A tryptophan lies on one strand of our target, DNA topoisomerase IV from Bacteroidota, whose sequence here may be a single domain. Nearby are tyrosines and a loop bearing two prolines and an aspartate. Our partner for it is a 94-residue minibinder. Every structure and outcome we discuss is a computed prediction about the interface, and none is measured.

Target: MKQSIKLLIATIIIGIFSSWTNKTTNECHILHKGTFKYGDSETEIIVKIKGKKHTEYHNDKKYVIESKLEWVNDCEYNMTMKKVTIPDFPYGPGDVMNVKIKRVEGKEIYYTSTVKGQSWNGKLIKIG

Starting binder: DEELEEIAEFIKEYLSEINPEFAELFEEREKEVLENIDPLEPMSAMVFLGEQLQKYKKKVRKLAKKIGLSDEKTEEIIQLFKRFNNKVFQRLFQ

A model of the two together, with the target as the first chain:
Amino acid sequence: MKQSIKLLIATIIIGIFSSWTNKTTNECHILHKGTFKYGDSETEIIVKIKGKKHTEYHNDKKYVIESKLEWVNDCEYNMTMKKVTIPDFPYGPGDVMNVKIKRVEGKEIYYTSTVKGQSWNGKLIKIG
Amino acid sequence: DEELEEIAEFIKEYLSEINPEFAELFEEREKEVLENIDPLEPMSAMVFLGEQLQKYKKKVRKLAKKIGLSDEKTEEIIQLFKRFNNKVFQRLFQ
Repeated sequence: MKQSIKLLIATIIIGIFSSWTNKTTNECHILHKGTFKYGDSETEIIVKIKGKKHTEYHNDKKYVIESKLEWVNDCEYNMTMKKVTIPDFPYGPGDVMNVKIKRVEGKEIYYTSTVKGQSWNGKLIKIG
Repeated sequence: DEELEEIAEFIKEYLSEINPEFAELFEEREKEVLENIDPLEPMSAMVFLGEQLQKYKKKVRKLAKKIGLSDEKTEEIIQLFKRFNNKVFQRLFQ
């Protein structure tokens, strides 16, 4: 009786550890490369990610933000802005934006951005 | 928002002492900001604020030239428009 209970407890603990799979981490790879739309608005902001390059186009490429992208883990990256052509934008070259993916729902990526201690939530939609 | 309204009223009062047309420009911009900012889309809001500030800096400089205002005073007026932008940014990000 006591040995059977000890084996059951050990089996449960092993089962718990085996089920410790971060499903969100696997889904986060959708953001590692591709073309994305910001939010639900039609085509105003397009984000392209390839390798260590993060490029954000505004107003049909009228403005651009070019950044160096560095993944901290599968679901978190830092981007250091290199070029910003948006007039009077509050951030510029050398500023670092941290992005943490909160969840992925199909092609929709929900995230939190932080720059200079200020945070906001956003959504990207993979379109290519 | 009481803080945003208070700073806007202070700026408009100050601008009116210089020339009422600057206060009118600021009020026009204030209305466009309040009508067009979506706090649920802060990236689009930041781009809009930058474009609108650029538009109004040009209008301020044009008016300042028309009335013979010094460059120093013109820049002071532009800084008040920027100060309003910074307050709107603060409200977006809480």

Substitutions are always in the binder, and each variant is built on the running best and compared with it.

Binder loop residue E41 grazes target Y38 and S41, while K57, on the third helix, forms a salt bridge with target D88. Could you give me your verdict on E41→R with K57→F: a predicted help, a hindrance, or neither?

Prediction: A hindrance. The variant finds no reliable placement on the target. Phenylalanine cannot pair with aspartate's charge, a plausible cause, though the arginine may contribute.

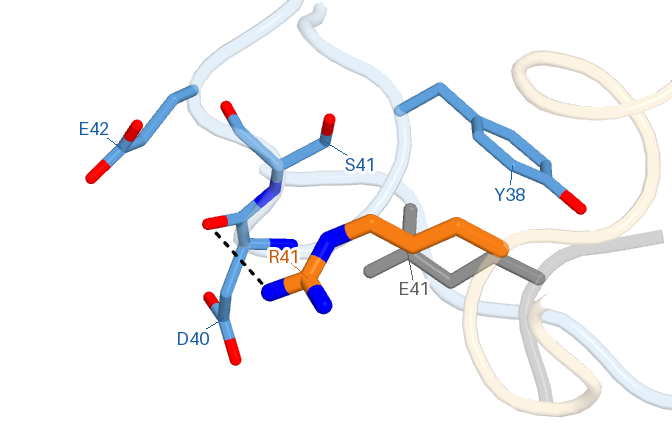
E41→R near target Y38 and S41, with the old side chain gray, the new one orange and target residues blue. In every panel, a dashed line is a polar contact in that particular model; the text counts only contacts that most of the models share.

Binder F93, on the fourth helix, rests against target Q118 and W120. How do K57→Q, at the salt bridge, and F93→Y affect predicted recognition?

Prediction: Recognition suffers. Glutamine only brushes target D88, and tyrosine scarcely reaches target S119. Both a charge pair and aromatic packing disappear, so either could be responsible.

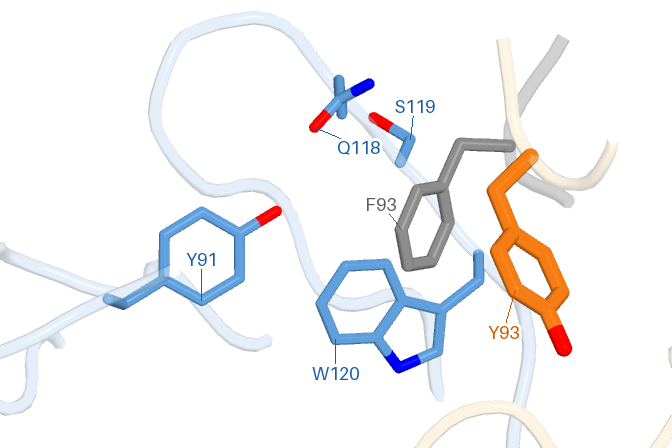
F93→Y beside target Q118, S119 and W120.

On the third helix, binder S44 hardly meets target Y38 and I45, and Q54 lies against target P87. Should S44→K with Q54→H be avoided?

Prediction: No, the pair boosts modelled binding and becomes the running best. Lysine packs against target I45 and hydrogen-bonds to target S41, while histidine keeps the P87 contact. Binder K57 adds packing on target D88, though E51 loses its hydrogen bond to target N59. Lysine's reach may explain the gain, but neither substitution is tested alone.

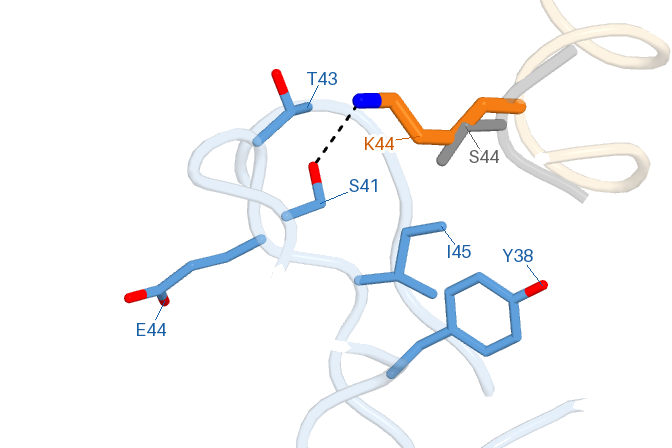
S44→K among target Y38, S41, E44 and I45.

Binder G50, also on the third helix, skims target P87 and D88. Tell me whether G50→D with K57→L, at the D88 salt bridge, leaves predicted binding better or worse.

Prediction: Much worse, with no dependable pose. Target D88 probably dislikes both changes: its positive partner goes, and a negative charge arrives next door.

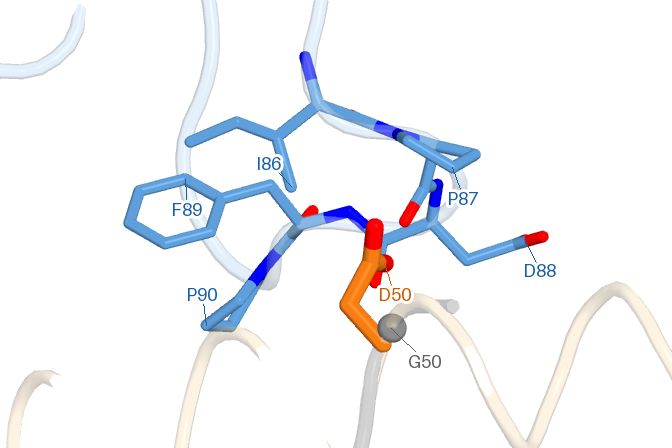
G50→D overlaid on the earlier pose, beside target P87 and D88.

Binder E51, on that same helix, forms a salt bridge with target K62 and both hydrogen-bonds to and packs against target Y63. H54 contacts target P87. Do E51→V and H54→N weaken or strengthen the modelled grip?

Prediction: Neither; it is essentially unchanged, and we keep the running best. Valine packs against target Y63 and P87, asparagine stays on P87, and binder V47 leaves Y63. Nonpolar contact may compensate for the lost polar bonds.

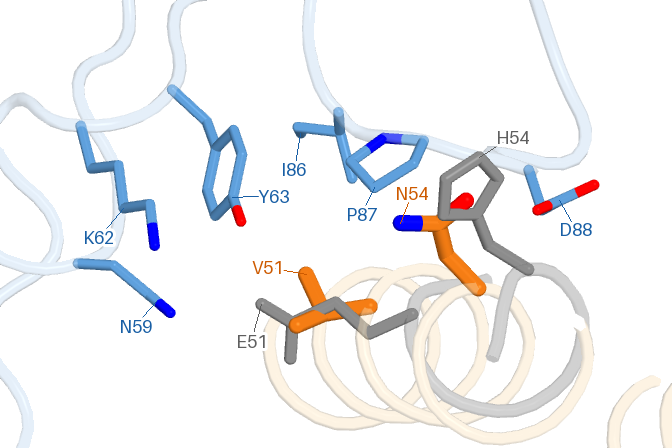
E51→V and H54→N near target K62, Y63 and P87.

Take those two binder positions again, facing target K62, Y63 and P87. Does E51→P with H54→W strengthen the predicted hold?

Prediction: No, it gets far weaker. Proline contacts target Y63 and I86, and tryptophan sits on P87, but binder M46, V47 and K57 all lose some packing. Proline lacks the backbone hydrogen a helix needs, so distortion is plausible, as is crowding by tryptophan.

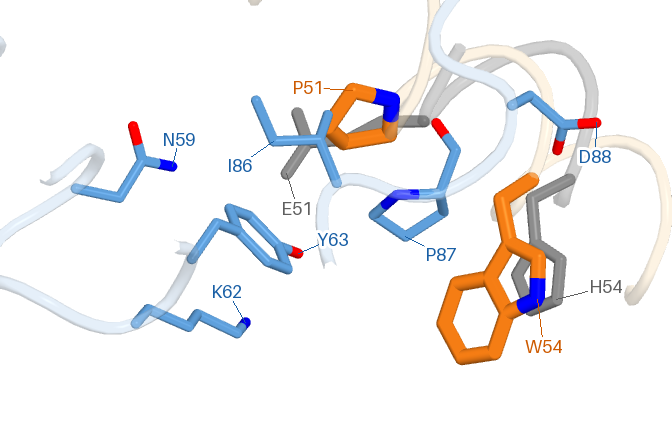
E51→P and H54→W near target Y63, I86 and P87.

Binder P42, early in the third helix, touches target W120, and F93 touches W120 and Q118. What is your verdict on P42→H with F93→H: a predicted help, a hindrance, or neither?

Prediction: Neither, really, so the running best stands. The histidines preserve that packing, and binder positions 42 and 43 gain backbone hydrogen bonds to target Y38. A level result could conceal opposing effects.

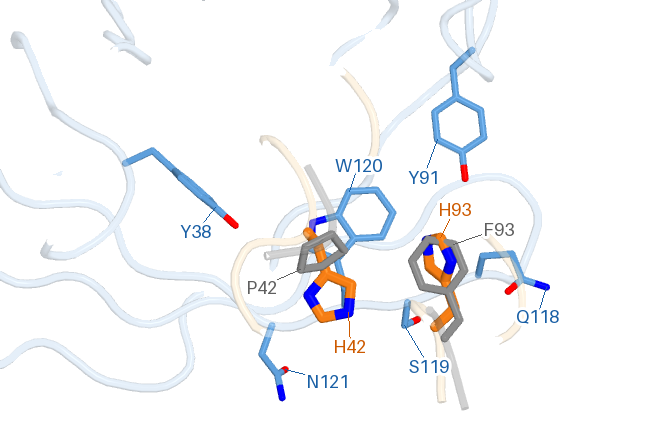
P42→H and F93→H around target Y38, Q118 and W120.

Binder E51 and K57 pair with target K62 and D88, respectively. Can you help me understand the effect of E51→A with K57→W on predicted recognition?

Prediction: Recognition suffers badly, and no convincing complex emerges. Neither new side chain can form a salt bridge. Since an earlier variant tolerates losing E51, suspicion leans toward K57, although alanine also offers less packing than valine.

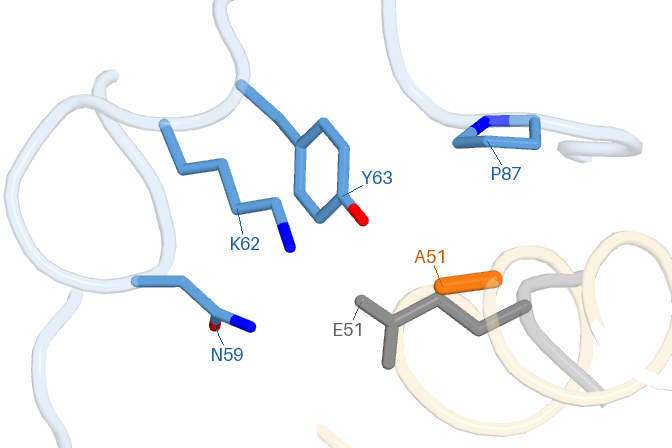
E51→A near target N59, K62 and Y63.

Binder E41 makes only glancing contact with target Y38, whereas K57 engages target D88. Should we avoid E41→N with K57→N?

Prediction: Yes, modelled binding drops sharply. N41 packs against target Y38, but N57 hardly reaches D88. The pose shifts: binder F89 trades target P90 for W120, which binder F93 leaves. The salt bridge may help keep the binder in register.

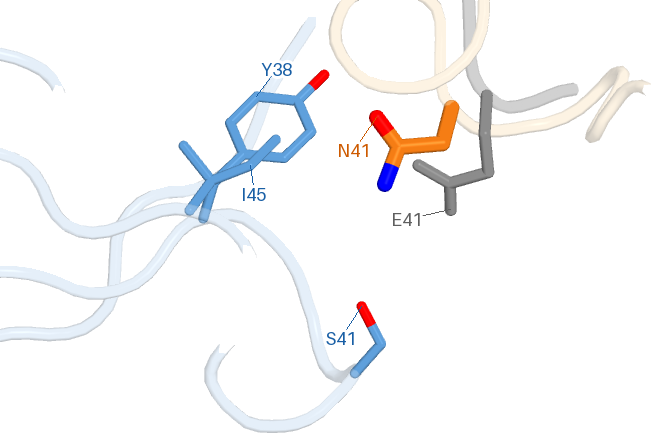
E41→N beside target Y38, S41 and I45.

Consider binder E41 by itself, in its loop at the fringe of target Y38. Does E41→P leave predicted binding better or worse?

Prediction: Better, and this becomes the running best. Proline packs against target Y38, and binder E51 regains its hydrogen bond to target N59. Proline's ring suits an aromatic face, and its rigidity may steady the entry to the helix.

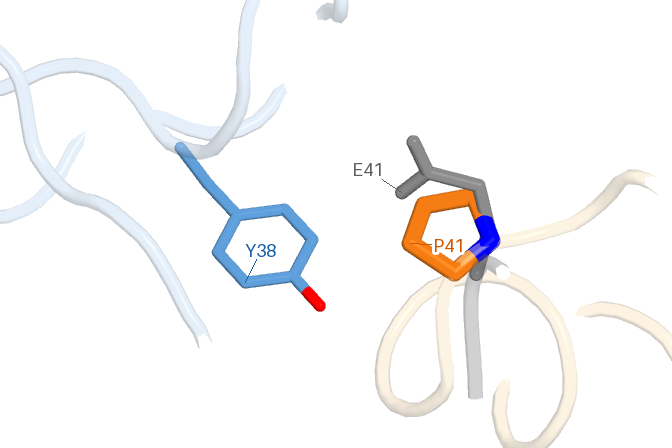
E41→P beside target Y38.

Binder M43, on the third helix, nestles among target Y38, I45, H58 and F89, with a backbone hydrogen bond to Y38. H54 lies on target P87. Would you advise me whether M43→W with H54→R weakens or strengthens the modelled grip?

Prediction: It weakens it greatly. Tryptophan hydrogen-bonds to target E56 and reaches Y91, M97 and W120, but abandons I45, H58 and the backbone bond. Binder P42 loses target W120, while arginine stays on P87. The bulky ring may wedge the surfaces apart, though arginine could share the blame.

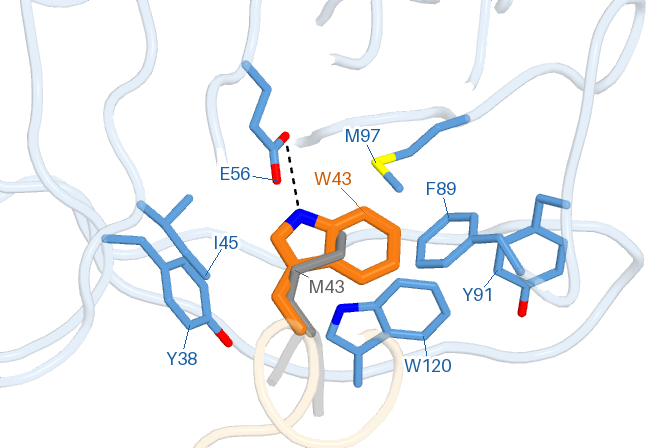
M43→W among target Y38, E56, F89, Y91 and W120.

One helical turn along, binder M46 spans target F89, P90, Y91 and W120. Does M46→A strengthen the predicted hold?

Prediction: No, it gets weaker. Alanine retains target F89 and P90 but falls short of Y91 and W120, suggesting that this aromatic patch needs methionine's length.

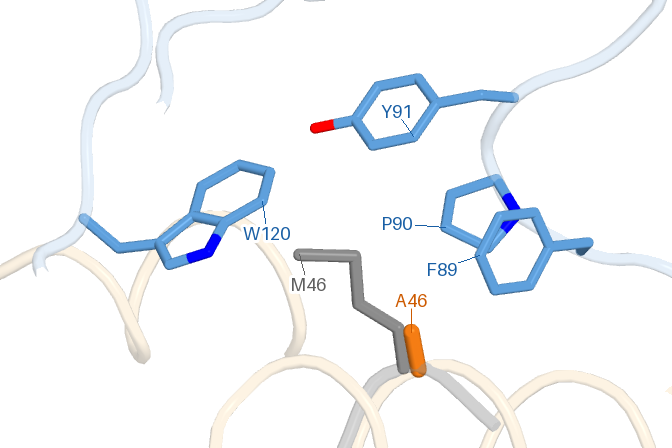
M46→A facing target F89, P90, Y91 and W120.

Binder M43 sits among target Y38, I45, H58 and F89, and the binder's own F89, on the fourth helix, covers target P90 and Y91. Are M43→F and F89→M together a predicted help, a hindrance, or neither?

Prediction: A hindrance. F43 gains target E56 and W120 but loses I45 and the backbone bond to Y38. M89 keeps only target P90, and binder V47 leaves target H58. Shape seems to matter beyond hydrophobicity, though we cannot separate the substitutions.

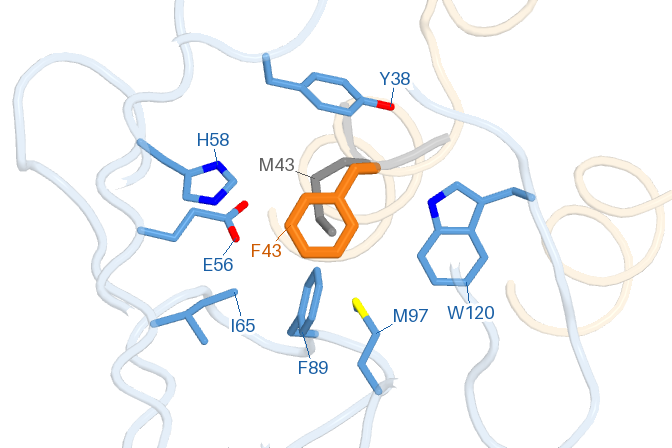
M43→F among target Y38, E56, H58, F89 and W120.

Binder K57 both leans on target D88 and pairs with its charge. What does K57→P do to predicted recognition?

Prediction: Recognition suffers severely, leaving no trustworthy pose. Proline removes the charge and may also bend the helix. Still, every variant lacking this lysine fares worse, which points toward the salt bridge.

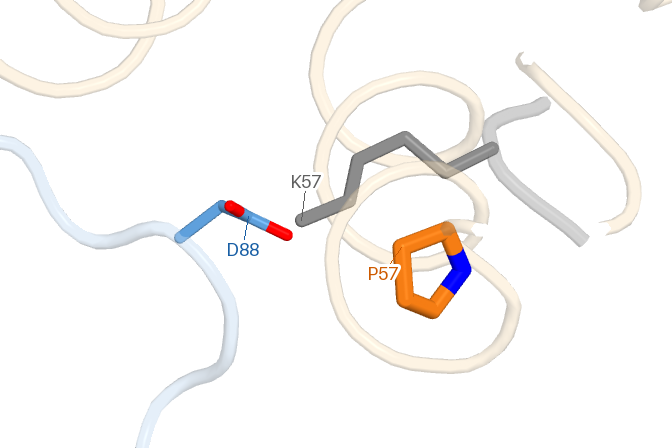
K57→P overlaid on the earlier pose, beside target D88.

Binder P42 rests on target W120, while K73, on the fourth helix, has no lasting target contact. Should P42→V with K73→E be avoided?

Prediction: No, modelled binding improves, and we carry both forward. Valine stays on target W120, binder M43 exchanges target F89 for W120, and E73 remains out of contact. Valine may settle better against the tryptophan, but an indirect effect of the charge reversal is possible.

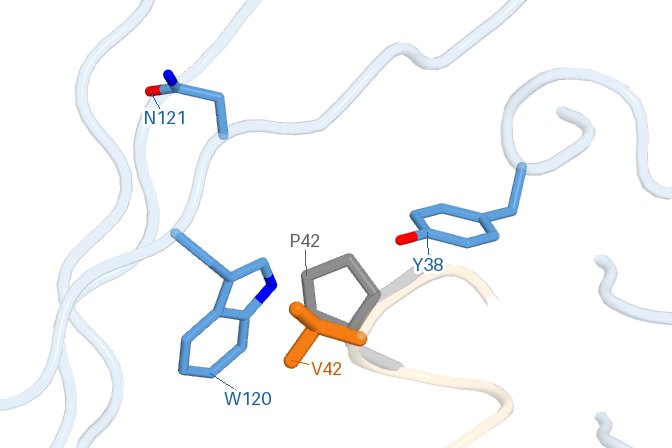
P42→V near target Y38, W120 and N121.

Binder G50 lies just within reach of target P87 and D88, and E75, on the fourth helix, makes no consistent contact. Tell me whether G50→A with E75→Q leaves predicted binding better or worse.

Prediction: Neither; it looks about equal, and the running best stays. Alanine packs against target F89, and Q75 stays clear. Binder H54 and the M43 backbone gain hydrogen bonds to target D88 and Y38, respectively, while M46 loses target P90. A methyl group apparently fits without net benefit.

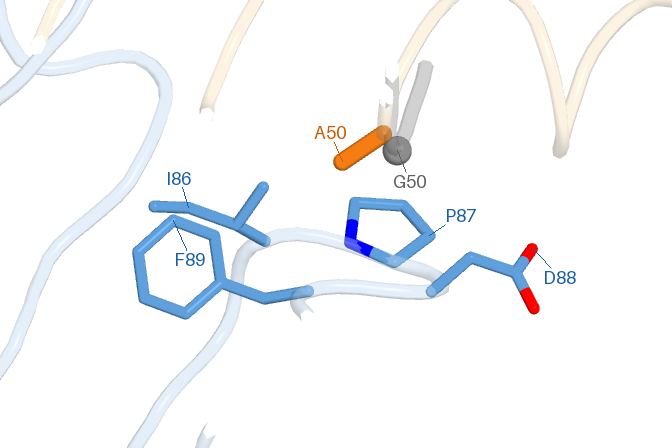
G50→A near target P87, D88 and F89.

Binder F93 still lies against target Q118 and W120. Does F93→H alone weaken or strengthen the modelled grip?

Prediction: It weakens it. Histidine keeps both contacts and adds target S119, and binder M43 gains the backbone bond to target Y38, so the contacts do not explain the loss. Perhaps a polar ring suits W120 less well, a cost that P42→H may have masked earlier.

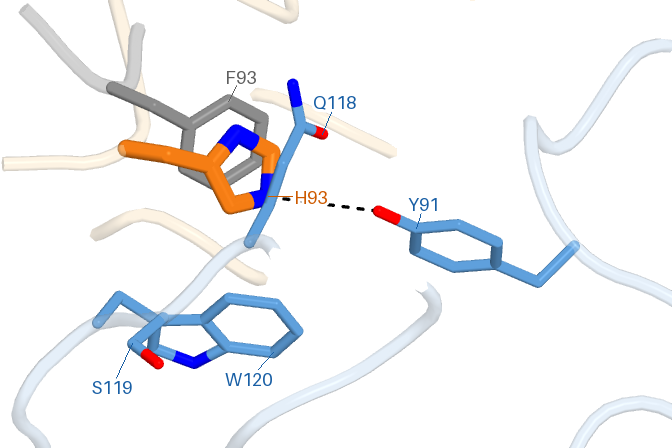
F93→H beside target Q118, S119 and W120.

Binder K82, on the fourth helix, has no regular contact with the target. Does K82→E, combined with F93→H opposite target Q118 and W120, strengthen the predicted hold?

Prediction: No, it gets far weaker, and no credible pose is found. Histidine alone costs less, so K82→E seems to add harm, perhaps through overall charge or the binder's fold.

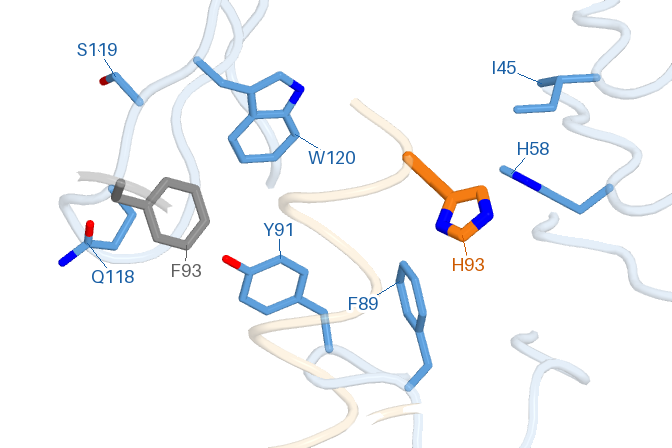
F93→H overlaid on the earlier pose, near target Q118 and W120.

The best design overall carries E41→P, P42→V, S44→K, Q54→H and K73→E. It is predicted to bind far better than the start, with a confidently modelled interface.

Final binder: DEELEEIAEFIKEYLSEINPEFAELFEEREKEVLENIDPLPVMKAMVFLGEQLHKYKKKVRKLAKKIGLSDEETEEIIQLFKRFNNKVFQRLFQ

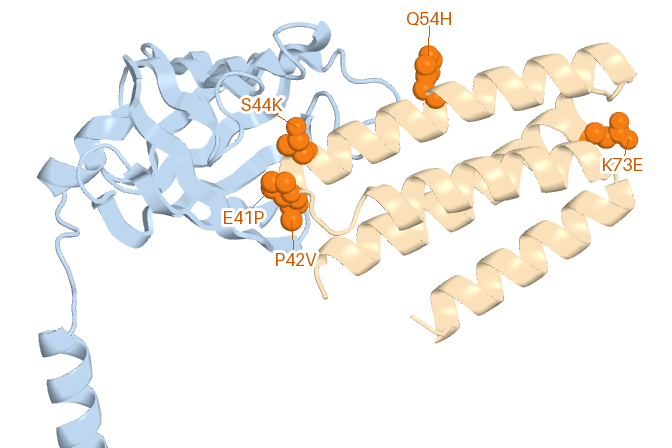
The final complex, with the target pale blue, the binder pale orange and side chains that differ from the start as orange spheres.

What does this target want? The predictions favor a nonpolar cover for its aromatics: binder P41 on target Y38, V42 on W120, flexible M43 between those rings, and long M46 across target F89, P90, Y91 and W120. Binder V47 meets target H58, Y63 and I86, while phenylalanines at binder 89 and 93 cover target P90 and Y91, and Q118 and W120, respectively.

Around that core, they favor lysine at binder 57 for target D88, and a design with lysine at 44, which in the final model packs against target I45 and pairs with target E44. Binder 50 appears best kept small, while 51 and 54 accept some change.

The predictions argue against replacing binder K57, shortening M46 or putting histidine at 93. Less certainly, because these come from paired substitutions, they disfavor aromatic rings at 43, proline at 51, very large residues at 54, tyrosine at 93, and acids at 50 or 82.